# Fitting a minibinder to a helix and its flanking loops on a RidA protein

How do you grip a helix whose exposed face offers small side chains such as alanine, valine and serine, with polar and charged groups close by? A binder has to cover the nonpolar patch without stripping water from polar groups that then find no partner. That is the problem at this site on a RidA family protein from an unclassified Streptomyces.

Target sequence: MTEKITRINPDQLHHTPGYHHVTVVEAGRTAHLAGQCPLDRNGDLVGPGSFEEQTDQVVANASVALAAVSAQPHHVVRSVIYVRSDDRDVLGATWDRLTNSAIGPAFTTASTLLGVTQLGFSGQLVELDLTVALPD

Starting minibinder, 92 residues: QRVSAQLGGETYYKEDSYAAILDLDPVDAGRRAVELSRGFGDPSLNGFYARVLQVVLPDEDLRRAAEVIREQAKDQPESFRRFVERLLARLQ

Computed backbone of the complex, before any changes:
Amino acid sequence: MTEKITRINPDQLHHTPGYHHVTVVEAGRTAHLAGQCPLDRNGDLVGPGSFEEQTDQVVANASVALAAVSAQPHHVVRSVIYVRSDDRDVLGATWDRLTNSAIGPAFTTASTLLGVTQLGFSGQLVELDLTVALPD
Amino acid sequence: QRVSAQLGGETYYKEDSYAAILDLDPVDAGRRAVELSRGFGDPSLNGFYARVLQVVLPDEDLRRAAEVIREQAKDQPESFRRFVERLLARLQ
Repeated sequence: MTEKITRINPDQLHHTPGYHHVTVVEAGRTAHLAGQCPLDRNGDLVGPGSFEEQTDQVVANASVALAAVSAQPHHVVRSVIYVRSDDRDVLGATWDRLTNSAIGPAFTTASTLLGVTQLGFSGQLVELDLTVALPD
Repeated sequence: QRVSAQLGGETYYKEDSYAAILDLDPVDAGRRAVELSRGFGDPSLNGFYARVLQVVLPDEDLRRAAEVIREQAKDQPESFRRFVERLLARLQ
């Protein structure tokens, strides 16, 4: 068994809600996924006005992107979550939904959760930016 | 510990089970999606698999898969059933 990805929480840093402070990746191929947005195949927004529906759609779109490079959620080595809200409860609920989703293991890596003023598509409330260490 | 389910003599793991529906004919994909959600005992997976199919299938194929999902998931939460009805309405 080869340990390509190592996740570290130094005892000196605060306890996290599931992510790791440090993710170390051995040399290899890396896939940089474009920010995943809550759009359907035709580019139309799914779940207008709903953080929950848009989070679910981003999870599905991220899964499709991972499958395209034969990667699984646990191969994700960096995640950045953008939420169009200044309400920390909305940010927390989005984090909880992501960590309990089908790609929940993607959020055990080094992760950043941000509230932002706007995202790129009209009506977009959630975006997910993932970096993947590809399996050999 | 990974969450697993047994379906038709095959073992599936929740975190990568979506791959099992990507290469199937639409009718089979729809049926498998509902079977997996039941097998894991996790109704939220119905929504997840349906949204994956919404991305990967052309509209005609998606309609066929969604019709199977609607028929086989009548016992699922109203939010999911409503999502499927909205999806089929868009595809009519």

All structures and binding effects here come from a computer model, not from measurement. Each step applies script-chosen swaps to the reference, meaning the best design so far. Residues belong to the binder unless marked as the target's.

## Helix 3 and its neighbors

Step 1 combines Y18R, V55M and R86K, and computed binding goes down sharply. In the reference, Tyr18 on helix 1 rests against target Ala67, Val55 on helix 3 has a backbone hydrogen bond with target Arg41, and Arg86 on helix 5 forms a salt bridge with target Glu53. The variant cannot be placed reliably, so which swap matters is unknown.

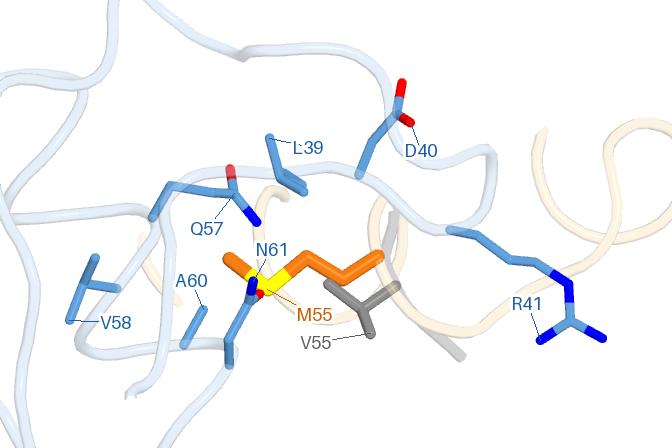
V55M laid onto the reference pose, with the old side chain gray, the new one orange, and target residues including Arg41, Ala60 and Asn61 blue. Dashes in these pictures mark polar contacts in a single prediction; the discussion ignores those that don't recur across predictions.

Step 2, with F48Y, R51Q and R90Y, ranks far lower. Phe48 covers target Val59, Ala60, Ser63 and Ala102, while Arg51 lies along target Asp56 and Gln57 and hydrogen-bonds to the latter. Arg90 only grazes target Asp40. No dependable pose emerges, but removing positive charge near these acids is a plausible cost.

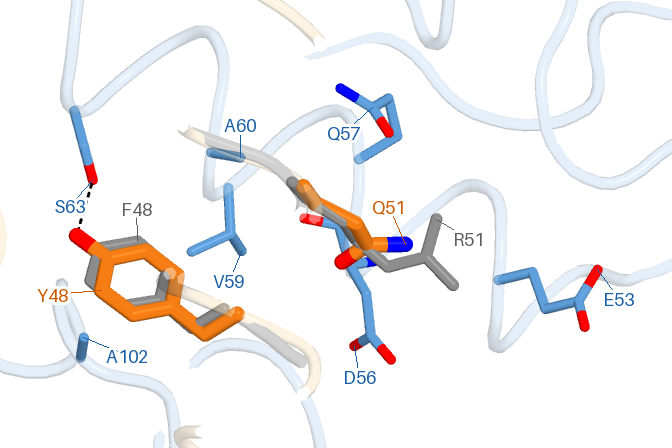
F48Y and R51Q beside target Asp56, Gln57, Val59 and Ser63.

Step 3 pairs E15K with Y18G and is predicted to be very damaging. Glu15, in a loop, just reaches target Gln72. Lysine reverses its charge, while glycine deletes the ring that meets target Ala67 and may loosen helix 1. The new binding arrangement is uncertain.

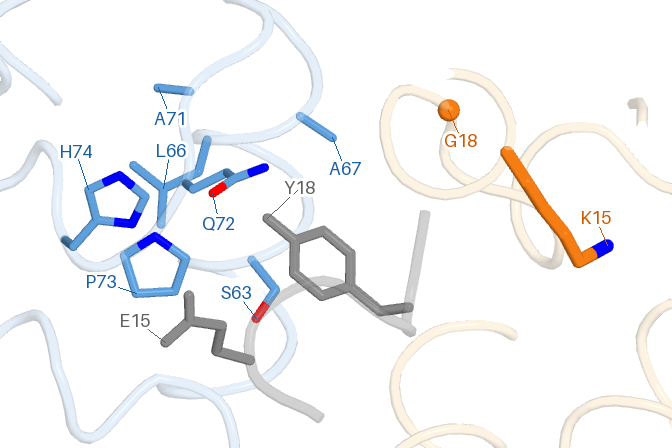
Y18G and E15K on the reference pose, near target Ala67, Gln72 and His74.

With Y18N and L22I, step 4 is much less likely to bind, by the model. Leu22 has no steady target contact, so suspicion falls on trading the broad Tyr18 ring for a small polar amide. Without a reliable pose or a lone swap, that remains an inference.

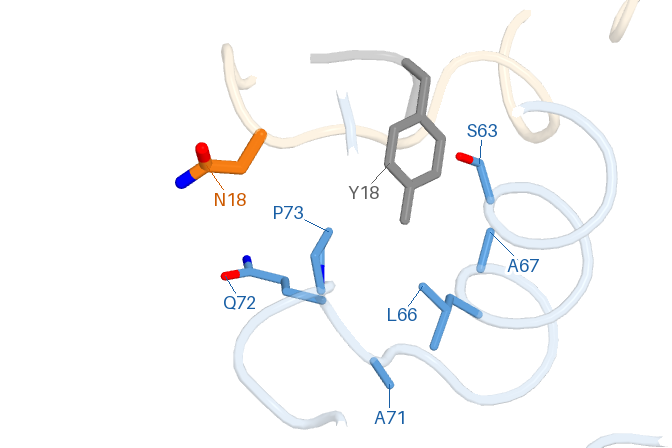
Y18N overlaid on the reference, beside target Ser63, Leu66 and Ala67.

Step 5 brings E15D, L45A and R51K, and it ranks far lower, with no settled placement. Glu15 and Leu45 only brush target Gln72 and Ala102, respectively. Lysine keeps the charge of Arg51 but lacks its flat, hydrogen-bonding guanidinium group, so charge alone may be insufficient there.

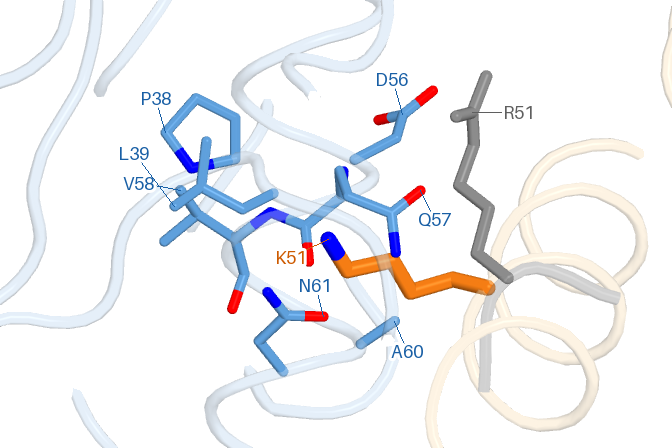
R51K on the reference pose, with target Asp56, Gln57 and Ala60.

In step 6, R51Q and Q54K send computed binding steeply down. Gln54 normally sits against target Asp40, so lysine looks a reasonable partner. Yet moving the positive charge one helical turn from position 51 leaves no trustworthy pose, perhaps because the arginine's fit against target Asp56 and Gln57 is lost.

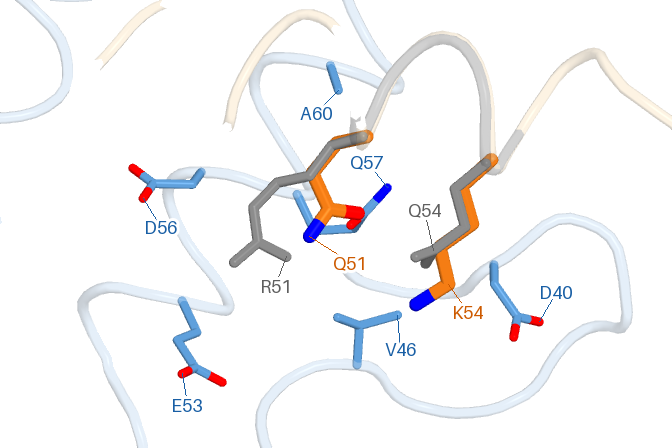
R51Q and Q54K overlaid on the reference, near target Asp40, Asp56 and Gln57.

Step 7 makes L45M, F48G and R86H, a set predicted to be severely damaging. Glycine removes the ring covering the target helix, and histidine is shorter than arginine and mostly neutral, a poor substitute opposite target Glu53. Either could outweigh a longer side chain at position 45, though the variant's contacts are unresolved.

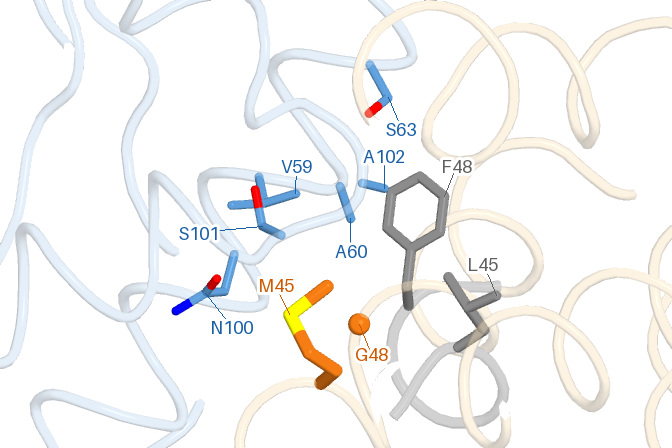
F48G and L45M beside target Val59, Ser63 and Ala102.

## The rim and the supporting scaffold

Step 8 tries D16N and R90Q, and the design ranks far lower. Asp16 has no consistent target partner, Arg90 scarcely meets target Asp40, and the variant finds no convincing pose. The contacts do not explain so large a drop.

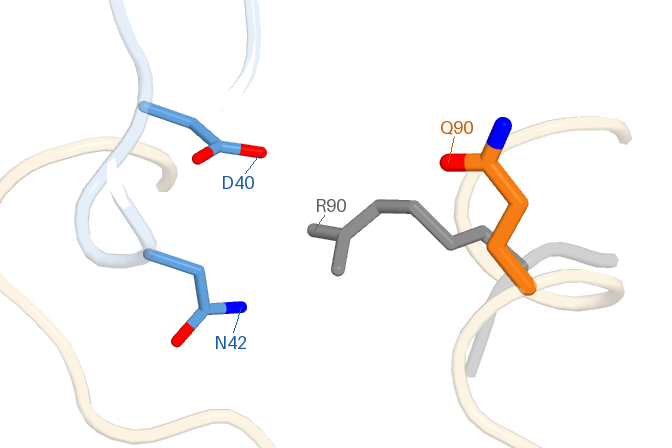
R90Q on the reference pose, near target Asp40 and Asn42.

For step 9, L22F with R86G makes binding much less likely, by the model. Glycine cannot keep the salt bridge to target Glu53 and may weaken helix 5, while phenylalanine adds bulk to helix 1 where there is no steady target contact. With the placement uncertain, both remain suspects.

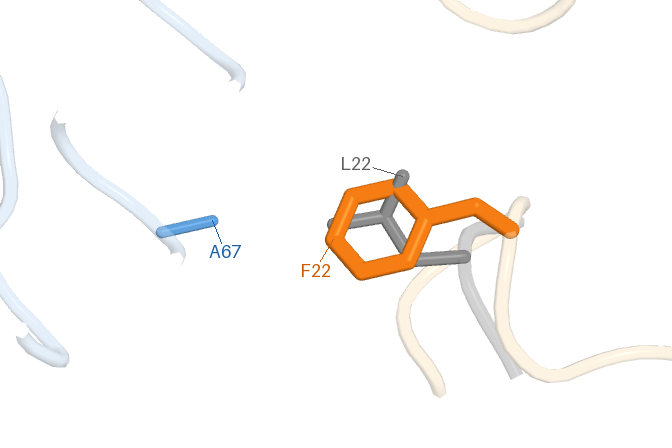
L22F overlaid on the reference, near target Ala67.

Step 10 combines D16N, V52T and D59N, and computed binding goes far down. Val52 sits on target Ala60, and Asp59 on helix 4 lightly touches target Asn42. Threonine may put a hydroxyl into a nonpolar contact, but no firm pose confirms this, and D16N is shared with step 8.

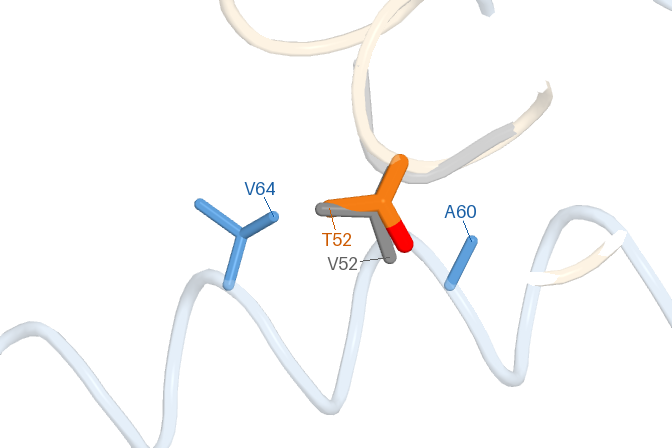
V52T beside target Ala60 and Val64.

Step 11 introduces A5V, A19I and A66L, and the design ranks higher. These positions, on strand 1, helix 1 and helix 4, have no steady target contact before or after. Elsewhere, Glu15 gains packing against target Pro73 and His74, plus a hydrogen bond to that histidine. The larger nonpolar side chains may help indirectly by adjusting the binder's own packing. All three carry forward into the new reference.

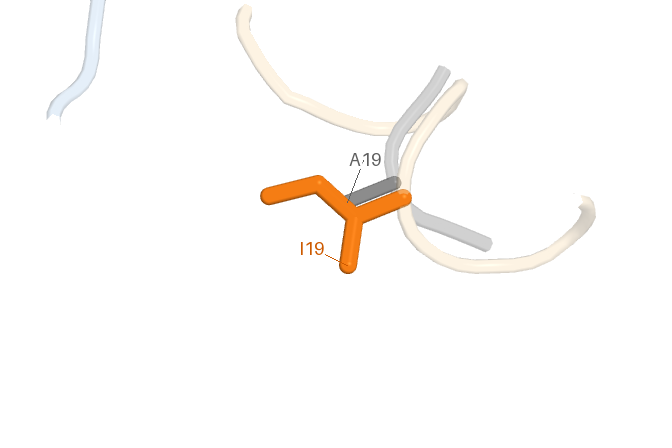
A19I, with no target residue near enough to be drawn.

## Along the target helix and the Arg41 loop

Step 12 adds V52A and Q54M, and computed binding goes up sharply. Gln54 touches target Asp40 and, in this reference, hydrogen-bonds to target Gln57. Met54 instead lies against target Val46, and its backbone hydrogen-bonds to the backbone of target Arg41. Ala52 only skims target Ala60 and Val64.

Ile19 now meets target Ala67, Val55 meets target Asn61, and Arg51 gains a backbone hydrogen bond with target Gln57, while Glu15 loses its recent contacts. Methionine plausibly suits the nonpolar valine, and alanine may let helix 3 settle differently, but neither swap is tested alone. Both join the reference.

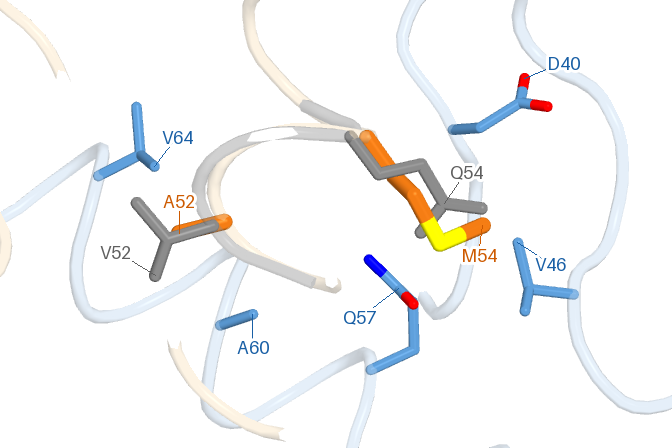
Q54M and V52A with target Asp40, Val46, Gln57, Ala60 and Val64.

Step 13, E15H with R51Q, is predicted to be highly damaging and yields no credible pose. Glu15 is again marginal at target Gln72, whereas Arg51 is closely engaged with target Asp56 and Gln57. That makes the shorter, neutral glutamine the likelier cause.

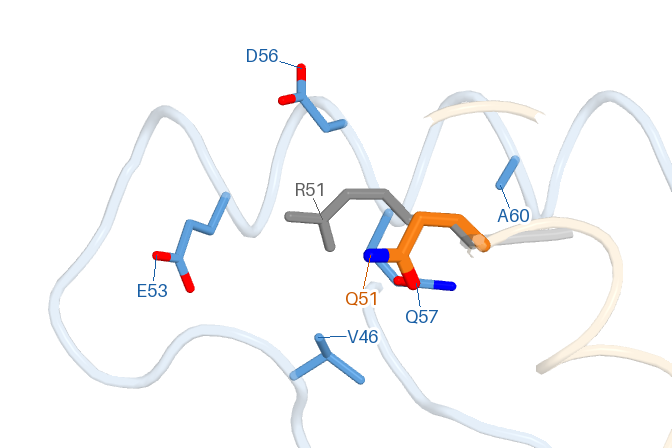
R51Q on the reference pose, near target Glu53, Asp56 and Gln57.

With I19L, F48S and R86F, step 14 ranks far lower. The swaps reshape the side chain on target Ala67, shrink the ring over target Val59 to a small polar group, and remove the charge facing target Glu53. The complex is too uncertain to separate their effects.

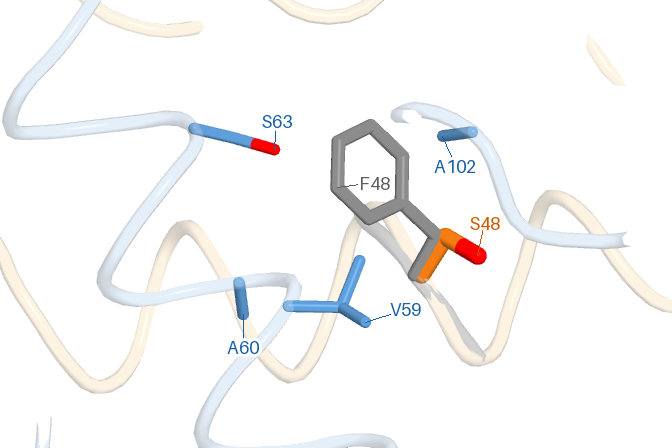
F48S beside target Val59, Ala60, Ser63 and Ala102.

Step 15 pairs I19L with R51H and is much less likely to bind, by the model. His51 keeps the arginine's packing and its hydrogen bonds to target Gln57. However, Leu19 hardly reaches target Ala67 and Tyr18 loses its packing there, while Val55 gains target Ala60 and Phe83 gains target Glu53. The cost may be looser helix 1 contact, lost positive charge beside target Asp56, or both.

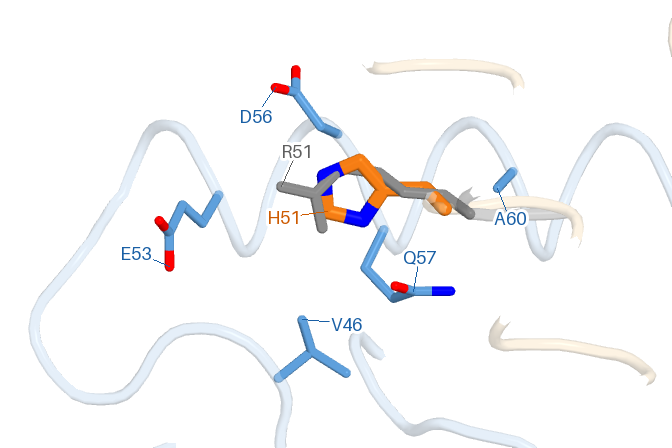
R51H with target Glu53, Asp56 and Gln57.

In step 16, Y18F and V56M bring computed binding down. Tyr18 in this reference hydrogen-bonds to the backbone of target Ser63. Phenylalanine keeps the packing and adds target Val64, but has no hydroxyl for that bond. Met56 retains a backbone hydrogen bond with target Arg41 while giving up Val56's contact with target Val64.

Ile19 and Val55 also slip off target Ala67 and Asn61. New contacts, including a hydrogen bond from Ser44 to the backbone of target Asn100, apparently do not compensate.

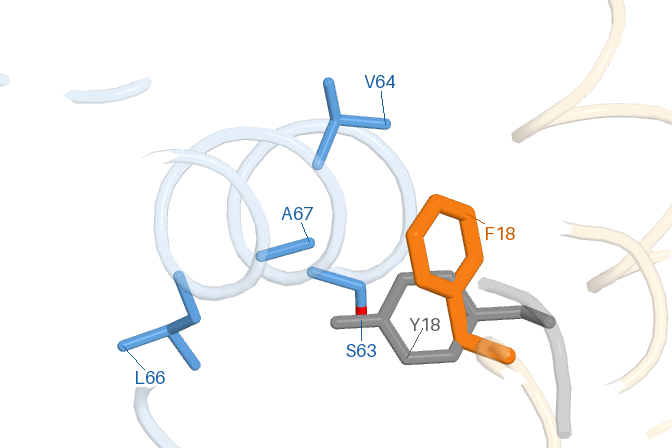
Y18F beside target Ser63, Val64 and Ala67.

Step 17 makes L22P, L57M and R90M, which together are predicted to be very damaging. Leu22 and Leu57 only graze target Val64 and Arg41, but Arg90 by now forms a salt bridge with target Asp40. Methionine cannot replace that charge, and proline may distort helix 1. No reliable pose distinguishes these explanations.

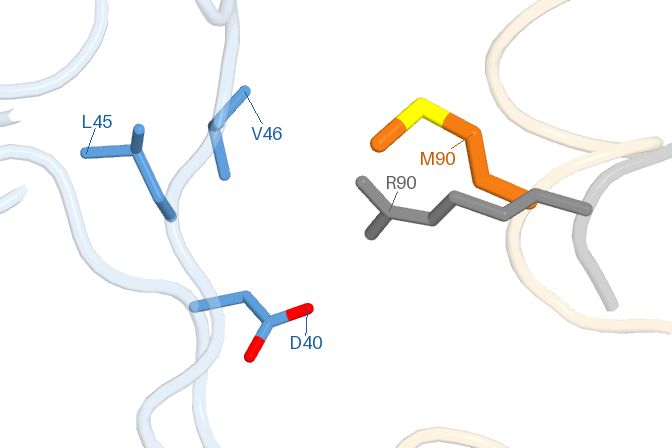
R90M overlaid on the reference, near target Asp40, Leu45 and Val46.

Step 18 combines E15Y, I19T and V55T, and it ranks far lower despite new contacts. Tyr15 reaches target Pro73, Ala102 and Pro105. Thr55 keeps valine's packing on target Asn61 and Val64 and adds hydrogen bonds to target Gln57 and Asn61, while Thr19 nearly lets go of target Ala67. The new bonds may not repay the cost of taking a hydroxyl out of water.

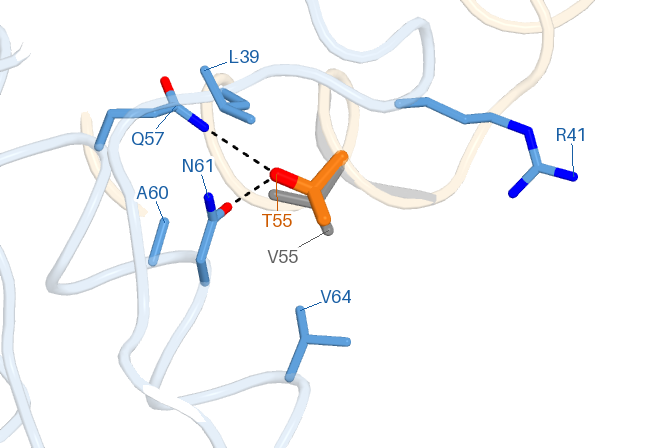
V55T among target Gln57, Ala60, Asn61 and Val64.

Step 19 pairs F48Y with P58Y and is more likely to bind, by the model. Tyr48 keeps the ring against target Val59, Ser63 and Ala102 and adds a hydrogen bond to that serine. It gives up target Ala60, which Val55 picks up. In the loop after helix 3, Tyr58 lies against target Arg41, which proline only brushes, and aromatic rings often suit arginine.

Either swap could supply the gain, and both are kept. F48Y also appears in step 2, so that loss probably reflects its companion swaps or the earlier background.

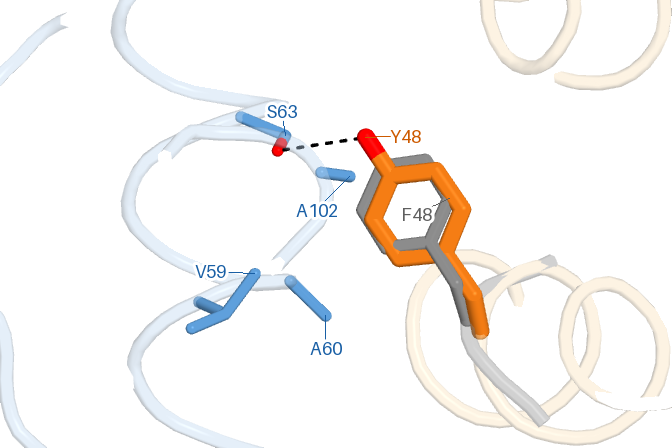
F48Y beside target Val59, Ala60, Ser63 and Ala102.

## The interface as a whole

The step 19 design is the best overall and ranks far higher than the start. It carries A5V, A19I, F48Y, V52A, Q54M, P58Y and A66L.

Final sequence: QRVSVQLGGETYYKEDSYIAILDLDPVDAGRRAVELSRGFGDPSLNGYYARALMVVLYDEDLRRALEVIREQAKDQPESFRRFVERLLARLQ

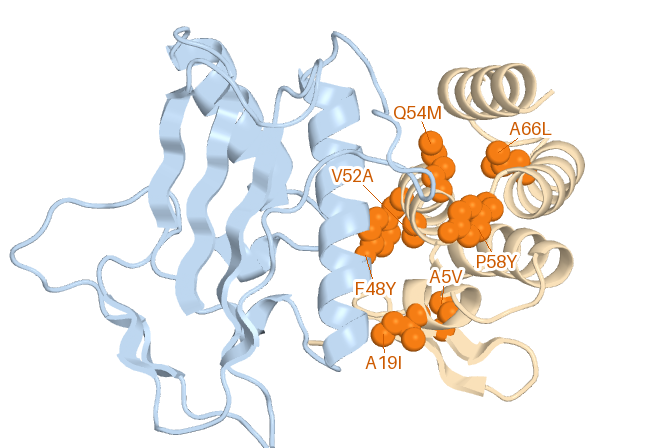
The final complex, with the target pale blue, the binder pale orange, and side chains that differ from the start as orange spheres.

Because swaps always come in groups, preferences at single positions are inferences. The predictions favor a helix 3 with an aromatic ring at position 48 over target Val59 and Ser63, arginine at 51 against target Asp56 and Gln57, and valines at 55 and 56 around target Val64. They also favor a small residue at 52 together with methionine at 54, which reaches target Val46.

On helix 1, the favored pair is Tyr18, bonding to the backbone of target Ser63, and nonpolar Ile19 on target Ala67. At the edges, the modelled interface uses Tyr58 against target Arg41, Arg86 opposite target Glu53, and hydrogen bonds from Asp16 and Asp59 to target Gln72 and Asn42, respectively.

The predictions disfavor combinations that remove the rings at 18 or 48, replace the arginines at 51, 86 or 90, neutralize Asp16, put threonine at 19, 52 or 55, or introduce glycine or proline into the helices. They favor keeping the target's small side chains under nonpolar cover, with hydrogen bonds that add to that cover without replacing it.